# Mutational analysis of an antibody Fv against a DUF2147 domain-containing protein

Target, a DUF2147 domain-containing protein from Hyphomicrobiales: MNRRTSFLLAFPLAAAPGLAEASELAGVWARGDGKARVLVEQCGDDLCATNVWVRPGTRNERVGDTLVMDVDPVGPSRYEGRARDVRRGLTYSMEISLDGAAMETRGCILGKLICRSANWTSLN

Starting Fv: VH: EVQLVQSGAEVKKPGASVKVSCKASGYTFTRYKMHWVRQAPGQGLEWIGYIRLSRGSITYRRKFQGRVTMTADTSTSTVYMELSSLRSEDTAVYYCARAGKGINFRDYLDYWGQGTLVTVSS VL: DVQVTQSPSSLSASVGDRVTITCRSSQSKNRYGLPPLVSWYLHKPGKAPQLLIYETSNRASGVPDRFSGSGSGTDFTLTISSLQPEDFATYYCQQDYHGRFTFGQGTKVEIK

Backbone model:
Amino acid sequence: MNRRTSFLLAFPLAAAPGLAEASELAGVWARGDGKARVLVEQCGDDLCATNVWVRPGTRNERVGDTLVMDVDPVGPSRYEGRARDVRRGLTYSMEISLDGAAMETRGCILGKLICRSANWTSLN
Amino acid sequence: EVQLVQSGAEVKKPGASVKVSCKASGYTFTRYKMHWVRQAPGQGLEWIGYIRLSRGSITYRRKFQGRVTMTADTSTSTVYMELSSLRSEDTAVYYCARAGKGINFRDYLDYWGQGTLVTVSS
Amino acid sequence: DVQVTQSPSSLSASVGDRVTITCRSSQSKNRYGLPPLVSWYLHKPGKAPQLLIYETSNRASGVPDRFSGSGSGTDFTLTISSLQPEDFATYYCQQDYHGRFTFGQGTKVEIK
């Protein structure tokens, strides 16, 4: 047992099996453009992708910028749902695919008429 | 087509527990939250809580914290709600309902079970 | 907890009347900066509730055109443009605040 008592959550969790933090989306990811690294972790009933590093000189991104993702699996290593860019106030649909240490995210607006994709590599 | 089929009516004495089941079909069970809502005689709709089936995470209305337990069996696509330490005020029709995901992060209940009457009487 | 207040608690109207039910939220924005939105349900005794309107103004599938929803700020309205005999029911608004639902007290609509 670890002796690090200060990081234990005091939440009494309901006795739901599978409440463990076993999401394959969790962890640190590097964006393919080399400009950001994010930590993906549970935040409430959602997942949060928080910038933990931003390449110096990058405009319009900050350490601490957070994307809130409400996604659920729709197949093996595939997730769909919605996302909120907290600072910019944008909401959009979200699709996520994993293939080993690679992740692709696709965010869309206007009924998936306008979409943007990003590729990510796991740093775990 | 989406269907939610609940277990039958129950009569219980005060202090007992009741476990209501809700079997889902016609959609990907783990993609949606399942909510529970009740209506006591002469009263409005009262939200009890939900289970997020993709992770098994649960949120209860504070009023029910400590008396309600929600569980699920993904192999049978069934959600359960157990309410303990029953009182006469718990006499109500209990509904399960599936949450649709609003694109603006506000959920709504698009499909409902037929309801389960739970009567608590001496 | 977010409170949602409905009015009136009951009303009587004739077939063909325009009926307006209001709903007010106690919360102006959530922690993501999103304004409140409500959904509306119809409920008849002995039947499950039925979704009419979601996210303030979107009509659910199969719901007749006479039902419409609107709102701004914390104030929301369900309108039935021409009341039909089958619209005798109790109507509820519902808000979602970070997964926690609140229902209004209900509005009973009685046909004269």
């Amino acid at each position: 047992m670890n002796r690090r008592t200060s990081f234990l959550l005091a939440f009494p969790l309901a006795a739901a099996p599978g409440l463990a933090e076993a999401s394959e989306l969790a962890g640190v990811w590097a964006r393919g453009d080399g400009k950001a690294r994010v930590l993906v972790e549970q935040c409430g009933d959602d997942l949060c992708a928080t910038n933990v590093w931003v390449r110096p000189g990058t405009r319009n991104e900050r350490v601490g910028d957070t994307l809130v993702m409400d996604v659920d699996p729709v197949g093996p290593s595939r997730y769909e749902g919605r996302a909120r860019d907290v600072r910019r106030g944008l909401t959009y649909s979200m699709e996520i695919s994993l293939d080993g240490a690679a992740m692709e995210t696709r965010g869309c607006i206007l009924g998936k008429l306008i979409c943007r994709s990003a590729n990510w590599t796991s740093l775990n | 087509e989406v269907q939610l089929v609940q277990s039958g009516a129950e009569v219980k004495k005060p202090g007992a527990s009741v476990k209501v089941s809700c079997k889902a079909s016609g959609y990907t069970f783990t993609r949606y939250k399942m909510h529970w809502v009740r209506q006591a005689p002469g009263q409005g709709l009262e939200w009890i809580g939900y289970i997020r089936l993709s992770r098994g995470s649960i949120t209860y209305r504070r009023k029910f914290q400590g008396r309600v337990t929600m569980t699920a069996d993904t192999s049978t696509s069934t959600v359960y709600m157990e309410l303990s330490s029953l009182r006469s005020e718990d006499t109500a029709v209990y509904y399960c309902a599936r949450a649709g995901k609003g694109i603006n992060f506000r959920d709504y209940l698009d499909y409902w079970g037929q309801g389960t009457l739970v009567t608590v009487s001496s | 907890d977010v409170q949602v207040t409905q009015s009136p608690s009951s009303l009587s109207a004739s077939v063909g009347d325009r009926v307006t039910i209001t709903c007010r939220s106690s919360q102006s924005k959530n922690r993501y900066g999103l304004p409140p939105l409500v959904s509306w349900y119809l409920h008849k005794p002995g039947k499950a509730p039925q979704l009419l309107i979601y996210e303030t103004s979107n009509r659910a599938s199969g719901v007749p055109d006479r039902f419409s929803g609107s709102g701004s700020g914390t104030d929301f309205t369900l309108t039935i443009s021409s009341l039909q005999p089958e619209d005798f029911a109790t109507y509820y608004c519902q808000q979602d605040y970070h997964g926690r639902f609140t229902f209004g007290q209900g509005t009973k609509v009685e046909i004269k």

The site combined an acidic patch (target D45, D46, D70 and D72) with a strand carrying target R82, A83 and R84. In the starting model, CDR-H2 faced the acidic patch, CDR-H3 spanned both regions, and CDR-L1 lay against target V68 and R84. Numbering is sequential within each chain. All structures and binding outcomes were computational predictions, and none was measured.

## Round 1: heavy-chain R31Y / light-chain P36Y

Heavy-chain R31Y with light-chain P36Y improved the modelled interface, and this variant became the working design. Heavy-chain R31 had touched target V74 and paired with target E80, whereas neither tyrosine made a lasting contact. The Fv shifted, gaining a salt bridge from heavy-chain R55 to target D72 and CDR-H3 hydrogen bonds to target R84 and T91. The benefit may have been indirect and could not be assigned to either mutation.

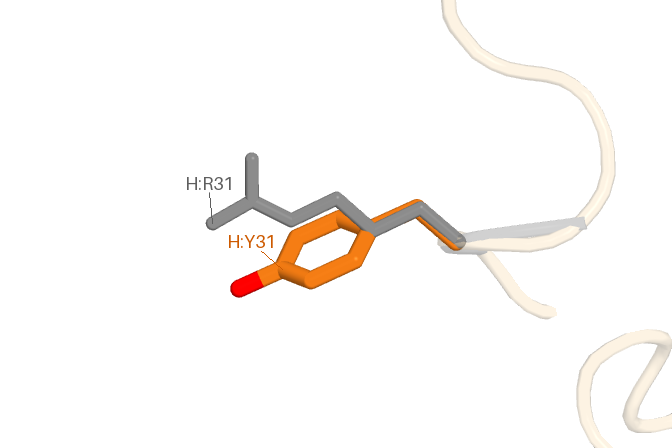
Heavy-chain R31Y, with the earlier binder overlaid on the new pose (old side chain gray, new orange; target residues, blue in close-ups, are too distant to appear). Here and below, any dashes link polar atoms that lie close in one sampled model; the text follows the consensus of the predictions, so the two can differ.

## Round 2: heavy-chain I103A

The predicted effect of heavy-chain I103A was neutral, and the working design kept isoleucine. Alanine preserved the backbone hydrogen bond to target T91 and, in a shifted pose, added one to target R84, suggesting that this position acted mainly through its backbone.

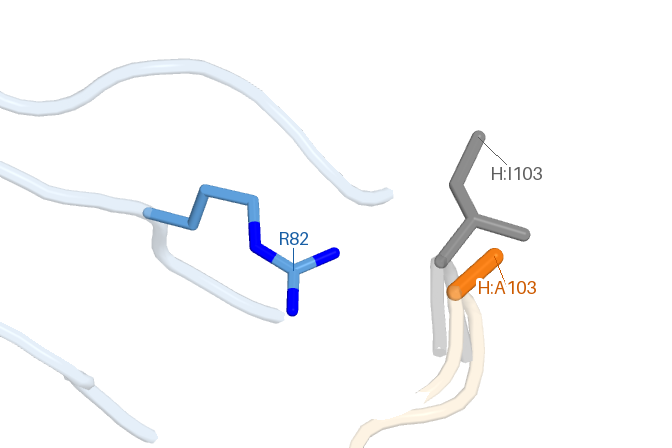
Heavy-chain I103A beside target R82.

## Round 3: heavy-chain R52N/I103Y

With heavy-chain R52N/I103Y, the modelled interaction became weaker, and the pair was dropped. Heavy-chain R52 had formed salt bridges with target D45, D70 and D72; the shorter, neutral asparagine reached only D45. The tyrosine kept the backbone bond to target T91 and packed against it, so the lost charge was the likelier cause.

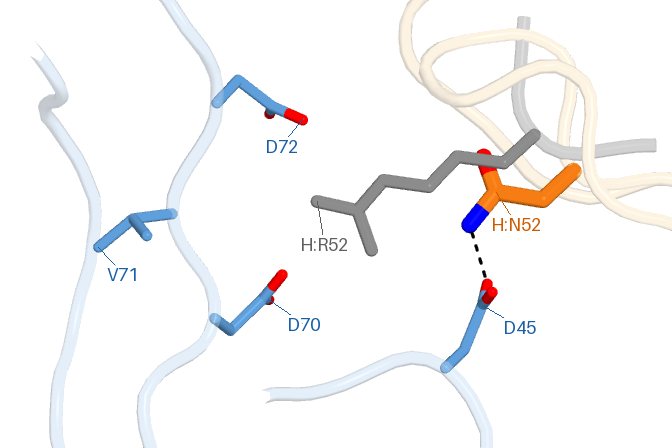
Heavy-chain R52N with target D45, D70, V71 and D72.

## Round 4: light-chain H98S

Light-chain H98S had a negative predicted effect and was not retained. This CDR-L3 histidine had rested against target C43, G44 and V68, hydrogen bonding to target D46 and the backbone of D45. Serine only grazed target G44 and D45, and new bonds elsewhere apparently failed to compensate.

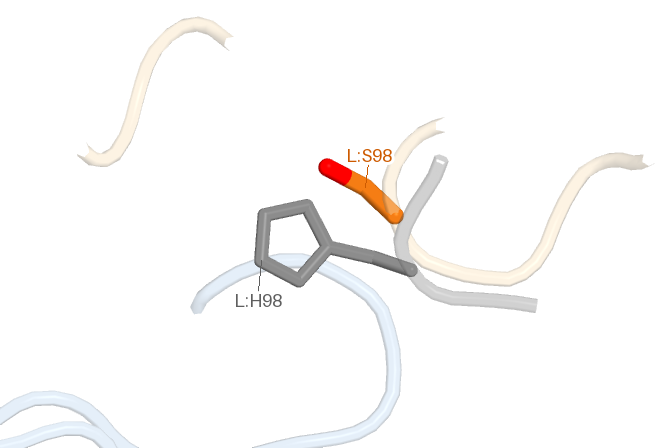
Light-chain H98S, with the earlier binder overlaid on the new pose and no target residue within drawing range.

## Round 5: heavy-chain S57R/I58M

The modelled interface deteriorated sharply with heavy-chain S57R/I58M, which was discarded. In CDR-H2, the arginine merely brushed target Q42, G44 and D45, and position 58 still lacked a stable contact. The Fv moved, and heavy-chain R55 lost its salt bridges to target D45 and D72, which may explain the decline.

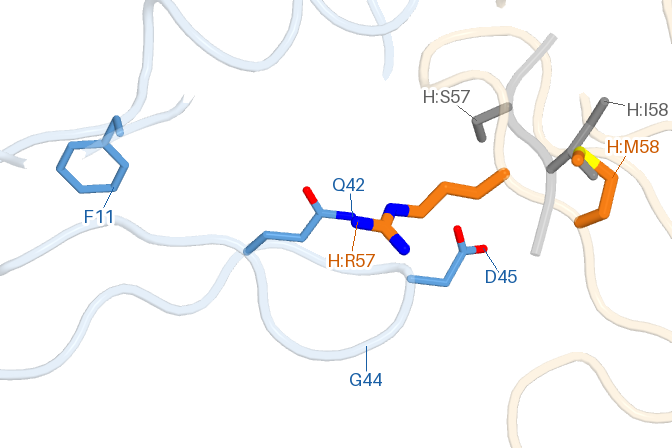
Heavy-chain S57R/I58M near target F11, Q42, G44 and D45.

## Round 6: heavy-chain R55H

Heavy-chain R55H made the modelled interaction much weaker, so arginine stayed. It had paired with target D45 and D72 and hydrogen bonded to the target backbone at D45 and V71. Histidine, shorter and mostly uncharged, probably could not sustain this network, although the variant could not be placed reliably.

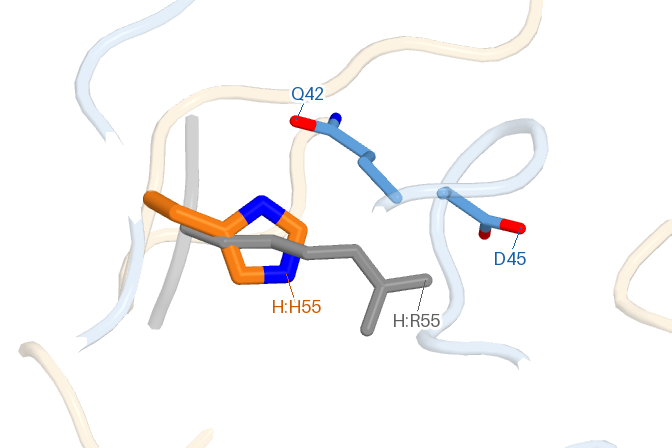
Heavy-chain R55H near target Q42 and D45, with the earlier binder overlaid on the new pose.

## Round 7: heavy-chain G56I

The predicted effect of heavy-chain G56I was strongly negative, and it was rejected. Contacts offered no explanation: glycine had made no persistent ones, and the variant's pose was uncertain. CDR-H2 may need a backbone conformation that a branched residue cannot readily adopt.

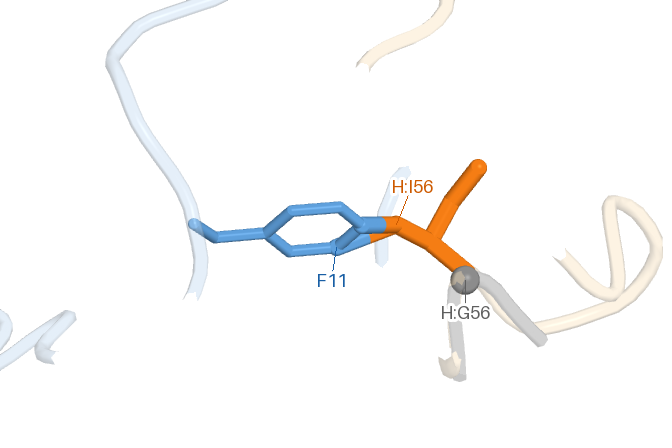
Heavy-chain G56I near target F11, with the earlier binder overlaid on the new pose.

## Round 8: light-chain Y32W

Light-chain Y32W greatly weakened the modelled interaction and was set aside. In the working design, this CDR-L1 tyrosine lay against target C43, C48 and T66. Tryptophan settled on target V68 and R84 instead, while heavy-chain R55 and N104 lost bonds to target D72 and R84, respectively. The larger ring may not have fitted the tyrosine's position.

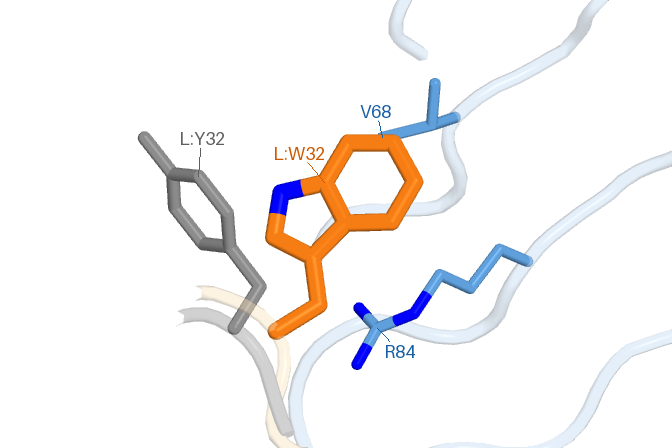
Light-chain Y32W near target V68 and R84, with the earlier binder overlaid on the new pose.

## Round 9: heavy-chain L53Y/G102S

With heavy-chain L53Y/G102S, the modelled interface deteriorated markedly, and neither mutation was kept. Heavy-chain L53 had no stable target contact, while the G102 backbone had hydrogen bonded to target R82. No dependable pose emerged, and either mutation could have disturbed its loop.

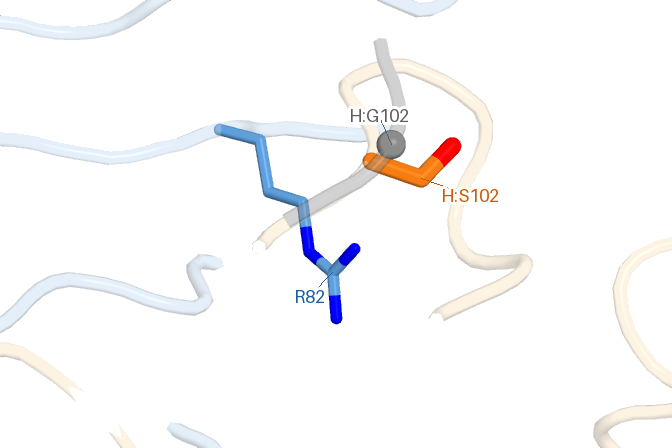
Heavy-chain G102S near target R82, with the earlier binder overlaid on the new pose.

## Round 10: heavy-chain F105L

Heavy-chain F105L strengthened the modelled interaction and entered the working design. Leucine preserved the CDR-H3 packing along target R82, A83 and R84, exchanging target V68 and D70 for T91. Heavy-chain K101 meanwhile gained salt bridges to target D46 and D70. The smaller side chain may have opened the acidic patch to a better-suited, charged partner.

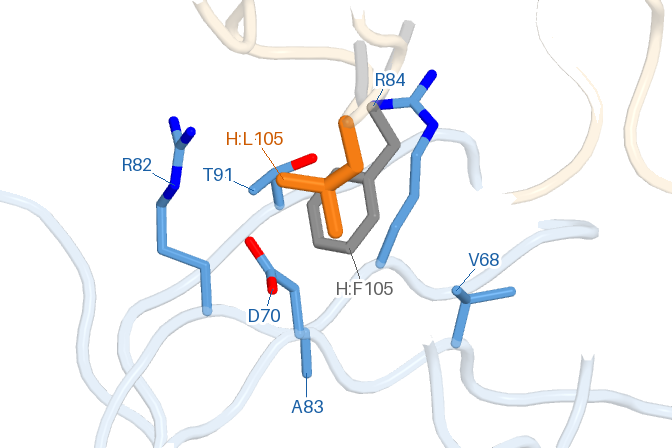
Heavy-chain F105L among target V68, D70, R82, A83, R84 and T91.

## Round 11: heavy-chain I103L / light-chain G33L

Combining heavy-chain I103L with light-chain G33L had a large negative predicted effect, and both were dropped. Heavy-chain position 103 kept its backbone bond to target T91 but lost its packing there, and light-chain position 33 lost a marginal contact with target V86. These small changes did not explain the outcome. Given the earlier tolerance of heavy-chain I103A, replacing the CDR-L1 glycine was the more plausible cause.

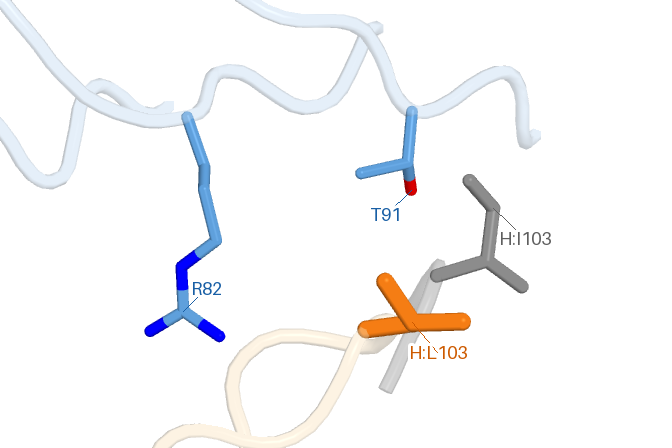
Heavy-chain I103L with target R82 and T91.

## Round 12: heavy-chain I103S

Heavy-chain I103S left the modelled interaction essentially unchanged and was not adopted. Serine gave up packing against target T91 but retained the backbone hydrogen bond, again suggesting that the side chain contributed little.

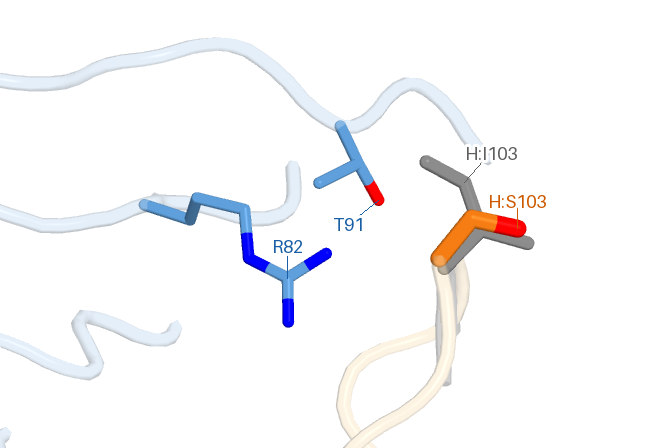
Heavy-chain I103S with target R82 and T91.

## Round 13: heavy-chain Y31R/K101R

The predicted effect of heavy-chain Y31R/K101R was positive, and both joined the working design. The restored heavy-chain R31 made no lasting contact. Heavy-chain R101, like the lysine, paired with target D46 and D70 and made a backbone hydrogen bond to target R82. Arginine's broad guanidinium group may suit the two carboxylates, but the unchanged contacts neither explained the gain nor singled out one mutation.

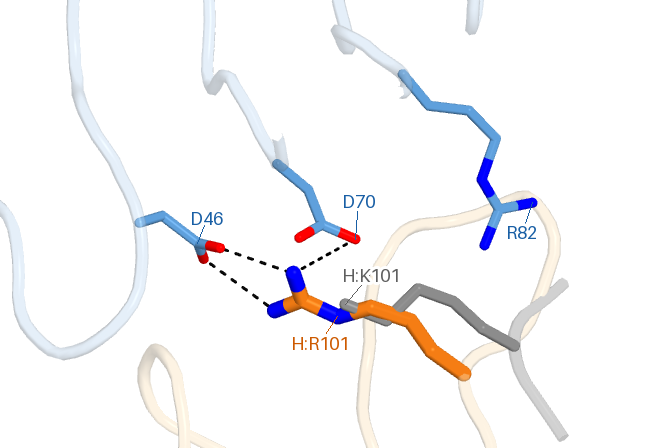
Heavy-chain K101R with target D46, D70 and R82.

## Round 14: heavy-chain R101K / light-chain H98R

The modelled interaction became far weaker with heavy-chain R101K and light-chain H98R, so the working design stood. Lysine retained the contacts at heavy-chain position 101. The light-chain arginine, like serine before it, lost the histidine's packing and hydrogen bonds and only skimmed target G44 and D45. Fit therefore seemed more important than charge here, although the lysine may also have contributed.

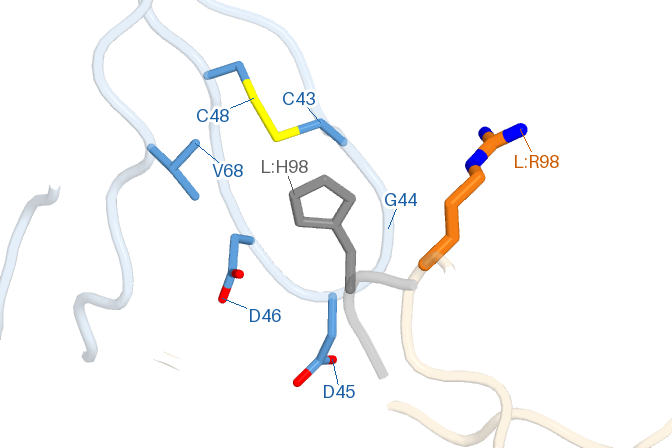
Light-chain H98R with target C43, G44, D45, D46, C48 and V68.

## Round 15: heavy-chain L105F/R106Q

Heavy-chain L105F/R106Q caused the modelled interface to deteriorate and was not carried forward. Glutamine removed a positive charge near target R84, but phenylalanine returned to target V68 and D70, and light-chain R31 and Y32 lost their bonds to target E41 as the pose shifted. Any relief of repulsion was probably outweighed by the return of phenylalanine.

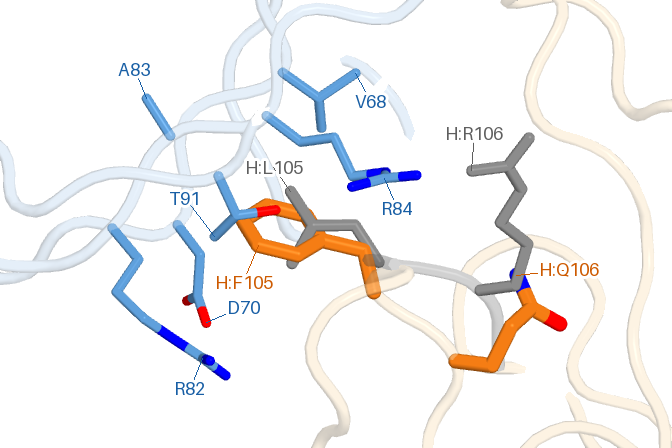
Heavy-chain L105F/R106Q with target V68, D70, R82, A83, R84 and T91.

## Round 16: heavy-chain S54D/I58Y

Heavy-chain S54D/I58Y had a strongly negative predicted effect and was rejected. The serine had hydrogen bonded to target D72, and the isoleucine had grazed target A15. The variant's placement was unreliable. Repulsion between the new aspartate and the acidic patch was plausible, but the tyrosine's role could not be excluded.

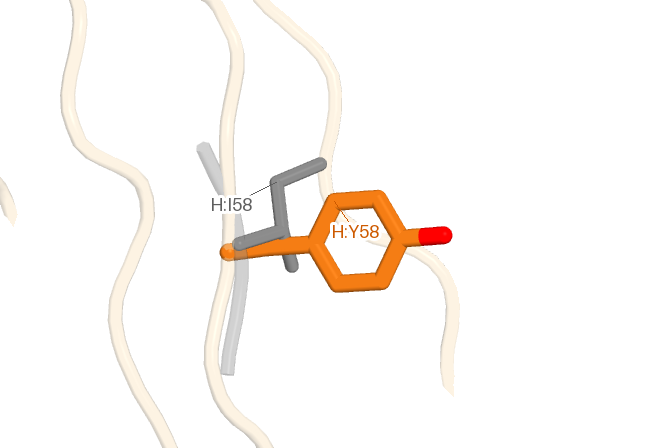
Heavy-chain I58Y, with the earlier binder overlaid on the new pose and no target residue within drawing range.

## Final design and predicted preferences

The round 13 variant ranked highest. It differed from the start by heavy-chain K101R/F105L and light-chain P36Y, and its modelled interaction was far stronger, with a confidently predicted interface.

Final Fv: VH: EVQLVQSGAEVKKPGASVKVSCKASGYTFTRYKMHWVRQAPGQGLEWIGYIRLSRGSITYRRKFQGRVTMTADTSTSTVYMELSSLRSEDTAVYYCARAGRGINLRDYLDYWGQGTLVTVSS VL: DVQVTQSPSSLSASVGDRVTITCRSSQSKNRYGLPYLVSWYLHKPGKAPQLLIYETSNRASGVPDRFSGSGSGTDFTLTISSLQPEDFATYYCQQDYHGRFTFGQGTKVEIK

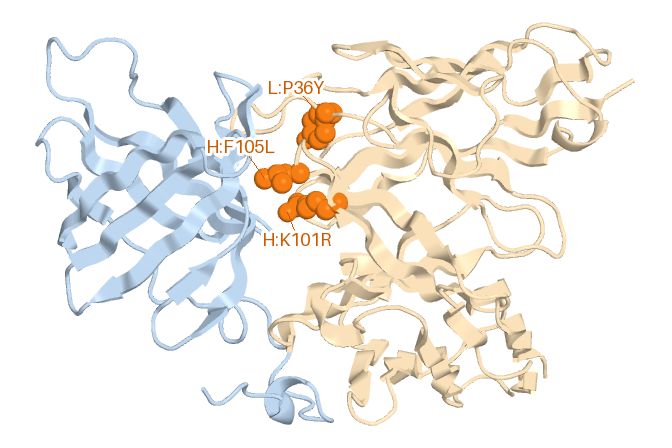
The final complex, with the target pale blue, the binder pale orange and side chains differing from the start as orange spheres.

The predictions favored arginines at heavy-chain positions 52, 55 and 101 against target D45, D46, D70 and D72, supported by heavy-chain K33, Y50 and S54. Along target R82 to R84, they preferred leucine to phenylalanine at heavy-chain position 105, while heavy-chain position 103 bonded through its backbone and tolerated small residues. Around target C43, they favored light-chain Y32 and H98, whose rings combine packing with hydrogen bonding.

The predictions argued against removing the CDR-H2 arginines, enlarging light-chain Y32, replacing light-chain H98 or adding bulk at heavy-chain G56. With less certainty, because the mutations came in pairs, they also disfavored an acid at heavy-chain position 54, an arginine at heavy-chain position 57, and loss of the loop glycines at heavy-chain position 102 and light-chain position 33.